Mutating an antibody against a bacterial diphosphokinase

The target is bacterial 2-amino-4-hydroxy-6-hydroxymethyldihydropteridine diphosphokinase: MNRVVVGIGSNTADRDKRMAAAVDYFSASFSDVVVSSIYETLEWSGRYAPYLNCVAEGLTYRPIEEITDELKQYEIDNGRTPEMKLTGAVTIDMDIVLWNDEVIRPVDMEREYFRRGYDQLNGSSR

The starting antibody Fv, numbered sequentially along each chain, is: VH: EVQLQQSGAELARPGASVKLSCKASGYTFTSYNTQWVKQRPGQGLEWIGAIYPTYGLTRYIQNFKGKATLTADKSSSTAYMQLSSLASEDSAVYYCARFVLENGRVPIDYWGQGTSVTVSS VL: DIVMTQSPASLSMAIGEKVTIRCITSTDIDNNLNWYQQKPGEPPKLLISEATFLAPGVPSRFSSSGYGTDFVFTIENMLSEDVADYYCLQIHIAPLTFGGGTKLEIK

In silico complex, binder last:
Amino acid sequence: MNRVVVGIGSNTADRDKRMAAAVDYFSASFSDVVVSSIYETLEWSGRYAPYLNCVAEGLTYRPIEEITDELKQYEIDNGRTPEMKLTGAVTIDMDIVLWNDEVIRPVDMEREYFRRGYDQLNGSSR
Amino acid sequence: EVQLQQSGAELARPGASVKLSCKASGYTFTSYNTQWVKQRPGQGLEWIGAIYPTYGLTRYIQNFKGKATLTADKSSSTAYMQLSSLASEDSAVYYCARFVLENGRVPIDYWGQGTSVTVSS
Amino acid sequence: DIVMTQSPASLSMAIGEKVTIRCITSTDIDNNLNWYQQKPGEPPKLLISEATFLAPGVPSRFSSSGYGTDFVFTIENMLSEDVADYYCLQIHIAPLTFGGGTKLEIK
Repeated sequence: MNRVVVGIGSNTADRDKRMAAAVDYFSASFSDVVVSSIYETLEWSGRYAPYLNCVAEGLTYRPIEEITDELKQYEIDNGRTPEMKLTGAVTIDMDIVLWNDEVIRPVDMEREYFRRGYDQLNGSSR
Repeated sequence: EVQLQQSGAELARPGASVKLSCKASGYTFTSYNTQWVKQRPGQGLEWIGAIYPTYGLTRYIQNFKGKATLTADKSSSTAYMQLSSLASEDSAVYYCARFVLENGRVPIDYWGQGTSVTVSS
Repeated sequence: DIVMTQSPASLSMAIGEKVTIRCITSTDIDNNLNWYQQKPGEPPKLLISEATFLAPGVPSRFSSSGYGTDFVFTIENMLSEDVADYYCLQIHIAPLTFGGGTKLEIK
């Protein structure tokens, strides 16, 4: 069984609905799912609308490559485009941050939008 | 002001080990990852790995698993890299760095000055 | 691991000319690409982060664009001080990977 930890975020006008749908999708896709609270973070530059974020953890027998492809497809199916990303609008992001004990996305490990939710699931000390 | 101060040059024999240090100042060491980069003479940059002190995690690129060991001392704000079983291909300059987008509005990296390791064959 | 194909490997340009360096990634990295300059005997210096954002103190003649897998770095009006090696770095997925580098020289 592989442990997957995903950061989830949305900053569009319908972000509440986007976050709820993504959590439901994650919960249906993995076993033993645990999800942090959904919390708001400010985009540091002031250029973009504030995000809602959370962190979700689950288990799977499937390899990381398959999960990566499925999460990417979920984002595409839910309105992600390169043009939208360039304007700072994020309909939904679902990014693998940790796989078992390996860091996949090092930048996220330094950011409040991920650390706040992750610390809820696993405590601040390890 | 932020600084990453690296230890001095190392001369080693094949098969030996060396331990390089990278002392951070001017920022909260545990809030950031410390990256390590290799550069052989006349060659490009090669990422070795990173240490995530708050979570006690390390990540290495495959070629450096078993070769490099990353550790940190939180009380002295110092990151370490031990290179084991040294061979001639390990002769290089080794950098430590902080690759973080500080607040995202001011893109700032910090790099140490580099430590030269020479393995006499 | 994400493969970074940087081109050209070397480039000779006259002062005042436009420099173009490309970085192609083996998979989509969004805008998570940094550009670095390195002069002999010095550590690399960050020029551009997240494909488009200039670091403090970097002249406006430096710019970059791209998203996904195809990224372009540009120096308008090359100066003698721009002689250096240039590298792209993806910061999207660990392990982080550098491009092979571009040696820029004056013609």

Every structure and binding effect here is predicted by computation, not measured in a laboratory.

The first trial changes heavy Tyr55 to Phe and heavy Leu101 to Ile. Tyr55, in CDR-H2, packs against target Met109 and Tyr118 and hydrogen-bonds to Arg115 and Asp119; Leu101, in CDR-H3, rests on target Arg111. Does the pair help or harm? It harms predicted binding greatly, and the starting design remains the parent. No reliable pose emerges, and this trial alone cannot apportion the blame.

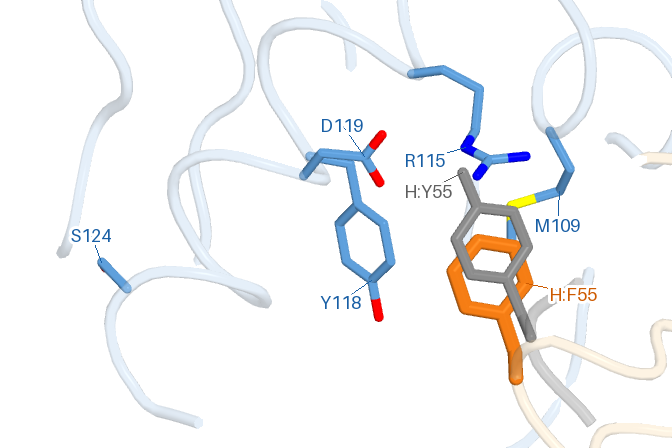
Heavy Tyr55 to Phe near target Met109, Arg115, Tyr118 and Asp119, with the old side chain gray, the new orange and target residues blue. These views use one predicted model apiece and draw its polar contacts as dashes; a bond that most other predictions lack is treated as absent in the text.

Light Asp30, in CDR-L1, forms a salt bridge with target Arg80. Would a variant taking Asp30 to Thr be preferred? No, the parent is predicted to bind better. The variant's pose is uncertain, but losing the negative charge beside an arginine may be the cost.

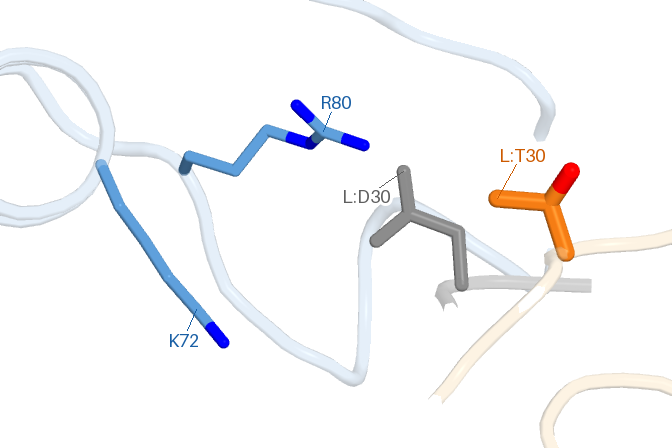
Light Asp30 to Thr, with target Lys72 and Arg80.

Heavy Arg105, in CDR-H3, lies against target Trp44. Would Arg105 to Glu mature affinity? No, predicted affinity stays flat. Glutamate only grazes Trp44, while other contacts come and go. Tolerating a charge reversal suggests that this position contributes little.

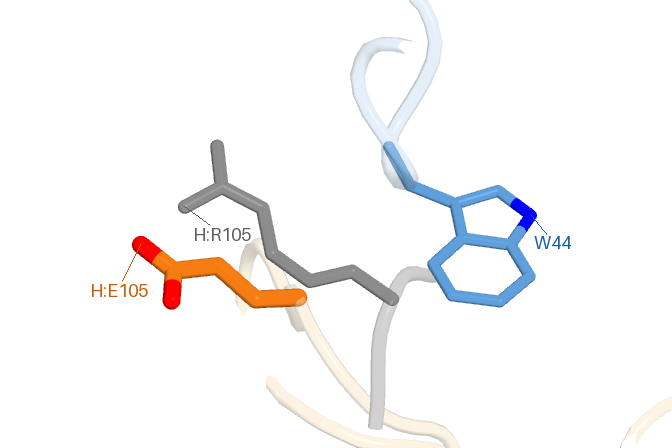
Heavy Arg105 to Glu beside target Trp44, the old binder overlaid on the new pose.

Heavy Val100, also in CDR-H3, packs against target Glu110. Is Val100 to Ala likely to be harmful? No, the prediction is neutral. Alanine makes no lasting contact, so valine's packing appears dispensable.

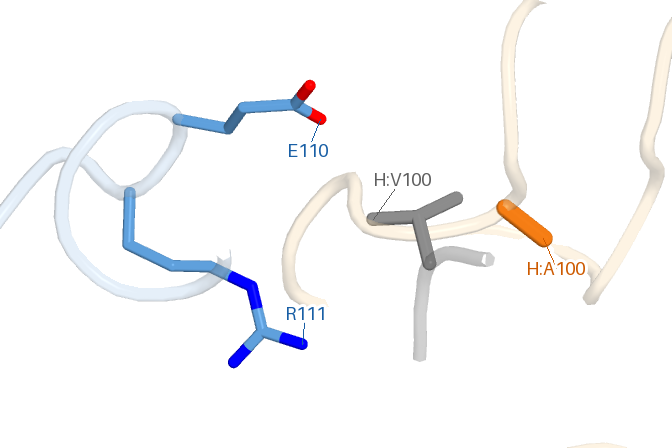
Heavy Val100 to Ala, with target Glu110 and Arg111.

Return to heavy Tyr55, with its packing and its hydrogen bonds to target Arg115 and Asp119. With Tyr55 to Phe alone, would the antibody hold more firmly? No, it is predicted to hold far less firmly, and no dependable pose is found. Phenylalanine lacks only the hydroxyl, so that group's hydrogen bonding probably matters. This mutation would suffice to explain the first trial.

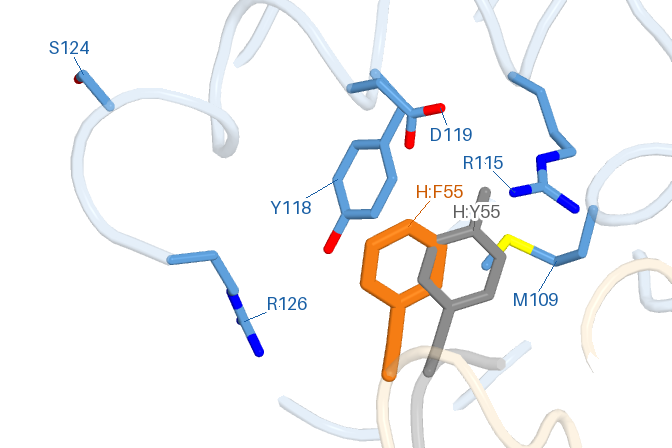
Heavy Tyr55 to Phe, with target Met109, Arg115, Tyr118 and Asp119.

Does heavy Tyr55 to Trp, a larger ring at that same site, leave affinity intact? No, predicted affinity drops sharply, again without a trustworthy pose. Tryptophan can donate a hydrogen bond, but presumably not from where tyrosine's hydroxyl sits.

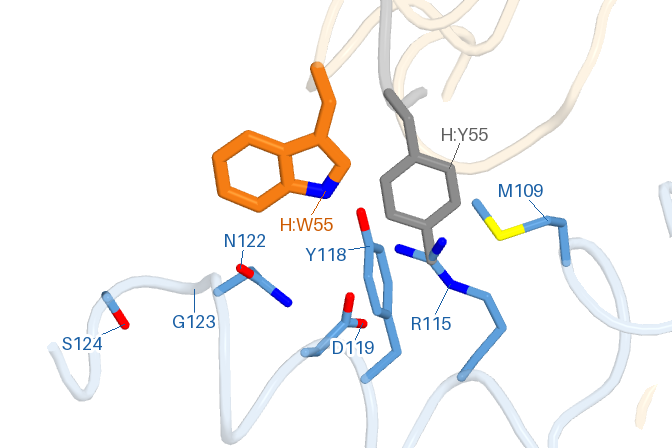
Heavy Tyr55 to Trp, with target Met109, Arg115, Tyr118 and Asp119.

Next come heavy Thr30 to Ser and heavy Val100 to Met together. Thr30, in CDR-H1, brushes target Arg115, and Val100 packs against target Glu110. Do they help or harm? Neither, really, in the prediction. Serine has no stable contact and methionine only skims Glu110 and Arg111, so the longer side chain seems to find nothing useful.

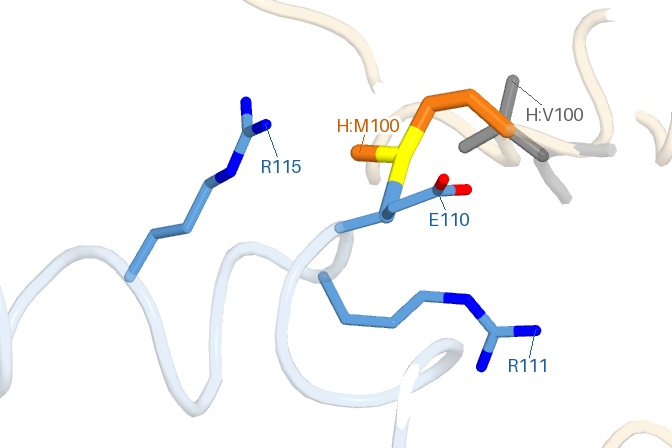
Heavy Val100 to Met near target Glu110, Arg111 and Arg115, the old binder overlaid on the new pose.

Would heavy Arg105 to Ser, shortening the side chain that lies on target Trp44, be preferred over the parent? No, neither is predicted to bind better. Serine scarcely reaches Trp44, further evidence that this contact is optional.

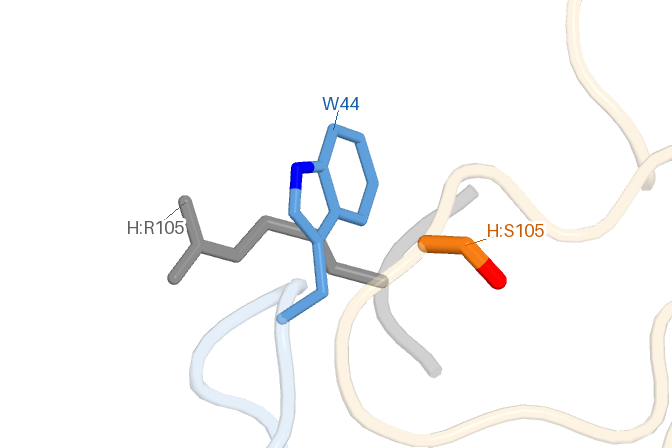
Heavy Arg105 to Ser beside target Trp44, the old binder overlaid on the new pose.

Now combine light Leu33 to Phe with light Ala94 to Thr. Leu33, in CDR-L1, has no steady target contact. Ala94, in CDR-L3, packs on target Pro106 and shares a backbone hydrogen bond with Ile104. Would the pair mature affinity? Yes, predicted affinity improves, and both mutations enter the new parent. Phe33 stays out of contact, while Thr94 keeps alanine's interactions and adds a hydrogen bond to the target's Val103 backbone. Heavy Arg59 loses its bond to that backbone, and light Asp28 and Asp30 lose their salt bridges. Threonine's hydroxyl is a plausible source of the gain, but neither mutation is tested alone.

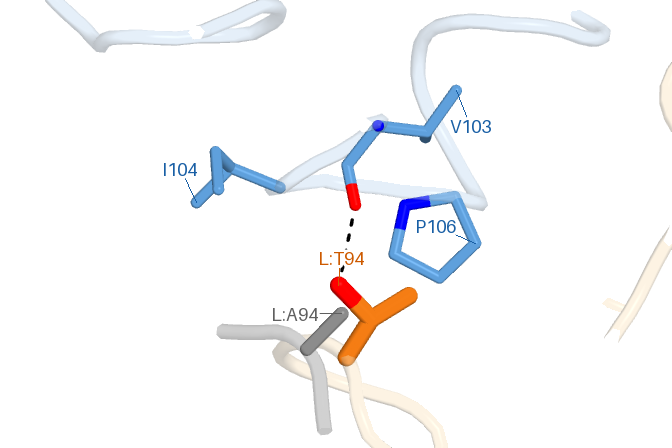
Light Ala94 to Thr, with target Val103, Ile104 and Pro106.

Its neighbour, light Ile93, packs against target Ile104. Is Ile93 to Glu likely to be harmful? Yes, predicted binding weakens. Glutamate still lies against Ile104, but a charged group probably suits that hydrophobic partner poorly.

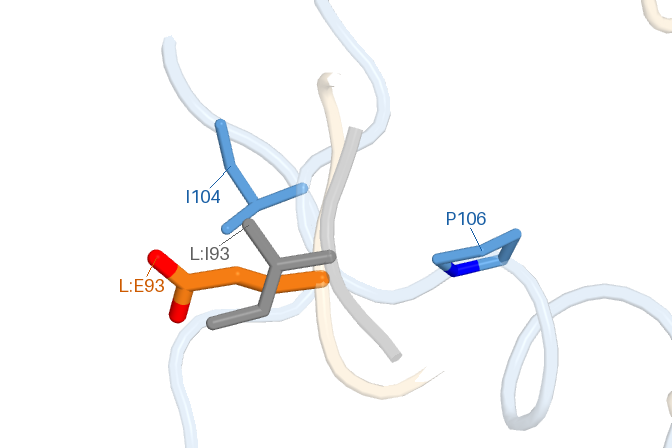
Light Ile93 to Glu, with target Ile104 and Pro106.

Heavy Gly104, in CDR-H3, just brushes target Trp44. Would Gly104 to Asn give a firmer hold? No, the modelled hold is about as firm as before. Asparagine does pack against Trp44, but once more that tryptophan seems to offer little.

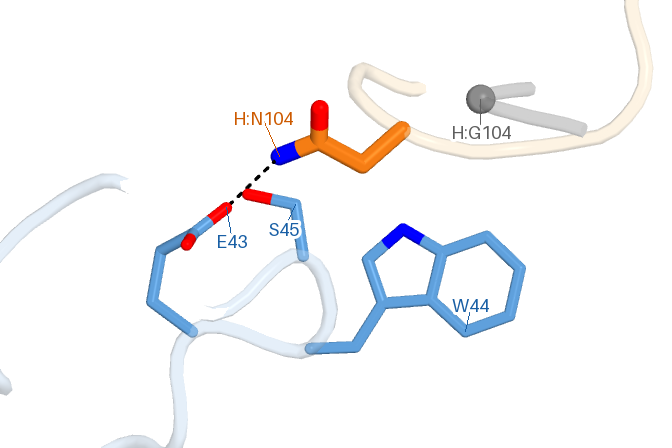
Heavy Gly104 to Asn, with target Glu43, Trp44 and Ser45.

Heavy Asn33, in CDR-H1, packs against target Glu110 and hydrogen-bonds to it. Does Asn33 to Tyr leave affinity intact? No, predicted affinity falls steeply, and the pose becomes unreliable. A bulky ring probably cannot fit where the small amide bonds to the glutamate.

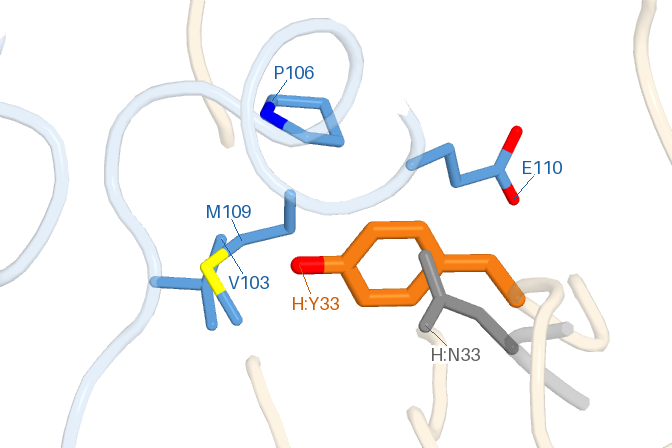
Heavy Asn33 to Tyr, with target Val103, Pro106, Met109 and Glu110.

Heavy Tyr52, in CDR-H2, rests on target Val103 and Met109. Does Tyr52 to Pro help or harm? It does severe harm to predicted binding, leaving no convincing pose. Proline removes the aromatic cover from two hydrophobic residues and may also distort the loop carrying heavy Tyr55.

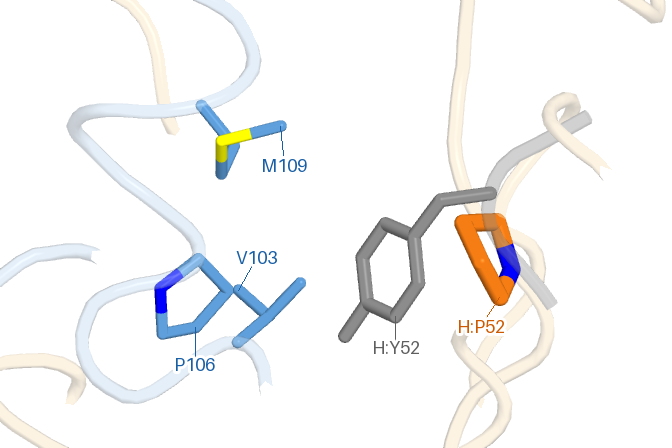
Heavy Tyr52 to Pro, with target Val103, Pro106 and Met109.

In the current parent, heavy Val100 no longer touches the target steadily. Would Val100 to Ser be preferred? Yes, it is predicted to bind far better and becomes the parent. Serine makes no steady contact either, but neighbouring heavy Phe99 now packs on target Pro106 and Glu110, and heavy Arg59 regains its bond to the Val103 backbone. Heavy Ser31 and Asn33 give up some contacts. The effect looks indirect, perhaps a resettling of CDR-H3. Alanine gave no gain in the earlier parent, so the hydroxyl or the changed background may matter more than small size.

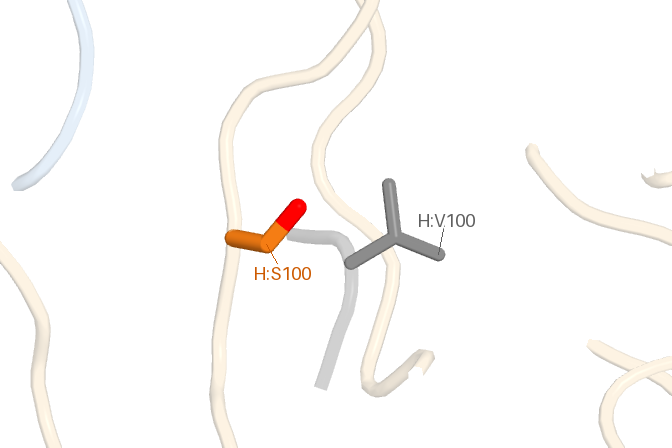
Heavy Val100 to Ser, the old binder overlaid on the new pose, with no target residue close enough to draw.

Heavy Tyr55 now packs on target Met109 and Tyr118 and hydrogen-bonds to Asp119. Would Tyr55 to Ala mature affinity? No, it erodes predicted affinity. Alanine keeps none of those contacts. The loss is milder than with Phe or Trp, though the parent differs, and all three results suggest a need for tyrosine's precisely placed hydroxyl.

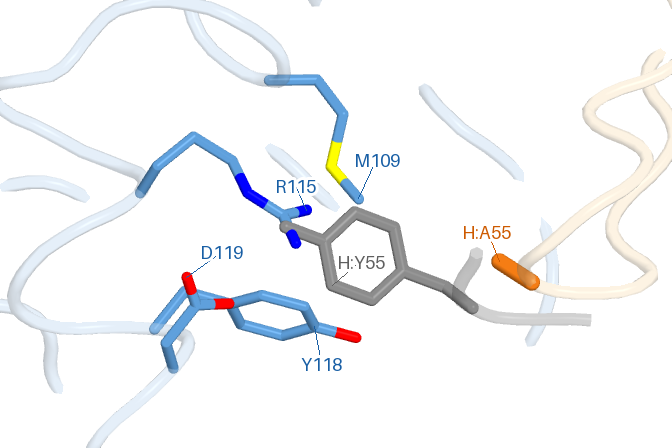
Heavy Tyr55 to Ala, with target Met109, Arg115, Tyr118 and Asp119.

Light Thr52, in CDR-L2, has no lasting contact with the target. Is Thr52 to Ser likely to be harmful? No, it is predicted to be neutral, and the parent stays. Serine makes no contact either, so the missing methyl group probably goes unnoticed.

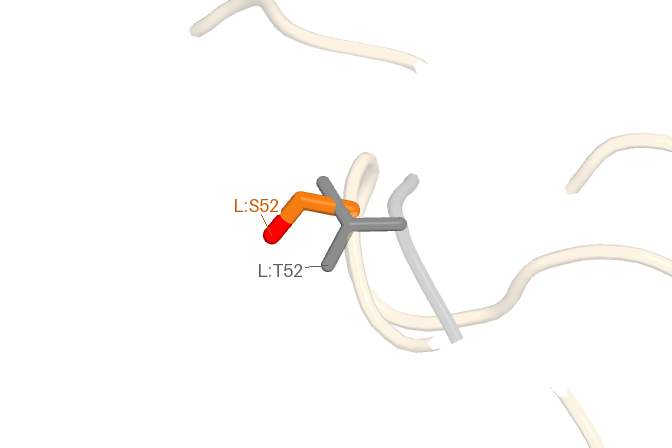
Light Thr52 to Ser, with no target residue close enough to draw.

Heavy Pro107, in CDR-H3, likewise lacks a steady target contact. Would Pro107 to Ser give a firmer hold? Yes, the predicted hold is firmer, and the mutation is kept. Serine has no steady contact of its own to explain this, though removing proline's constraint may let the loop settle differently.

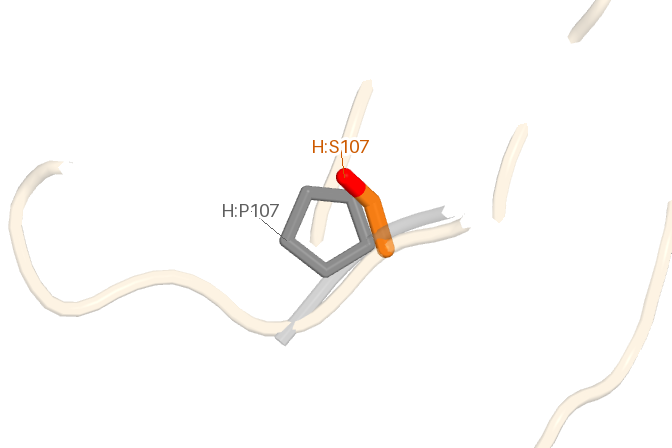
Heavy Pro107 to Ser, with no target residue close enough to draw.

The best design carries light Leu33 to Phe, light Ala94 to Thr, heavy Val100 to Ser and heavy Pro107 to Ser. It has a confidently modelled interface and is predicted to bind far better than the start: VH: EVQLQQSGAELARPGASVKLSCKASGYTFTSYNTQWVKQRPGQGLEWIGAIYPTYGLTRYIQNFKGKATLTADKSSSTAYMQLSSLASEDSAVYYCARFSLENGRVSIDYWGQGTSVTVSS VL: DIVMTQSPASLSMAIGEKVTIRCITSTDIDNNFNWYQQKPGEPPKLLISEATFLAPGVPSRFSSSGYGTDFVFTIENMLSEDVADYYCLQIHITPLTFGGGTKLEIK

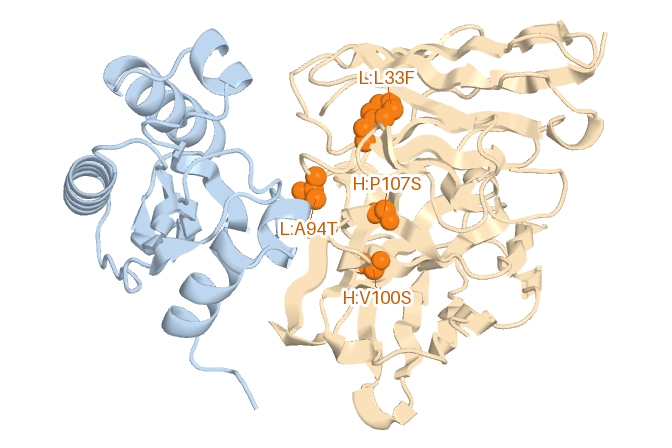
The final complex, target pale blue and binder pale orange, with side chains that differ from the start as orange spheres.

So what does this target want? The predictions favor tyrosine at heavy 55, packing on the target's helical Met109 and Tyr118 and hydrogen-bonding to Arg115 and Asp119. They favor a small amide at heavy 33 for target Glu110, and an aromatic ring at heavy 52 over target Val103. Along the target's Val103 to Pro106 stretch, they favor a hydrophobic side chain at light 93 and probably threonine at light 94. Within CDR-H3, they favor serine at heavy 100 and 107, apparently for indirect reasons.

The final model also pairs heavy Arg59 and Lys65 with target Glu102, light Glu50 with target Arg111, and light Asp28 and Asp30 with target Lys85. Of these charges only Asp30 is tested, when it faces Arg80, and the prediction favors keeping it.

The predictions argue against replacing heavy Tyr55, even with another aromatic, and against bulk at heavy 33, proline at heavy 52 or a negative charge at light 93. Adding or trimming contact with target Trp44 makes little predicted difference.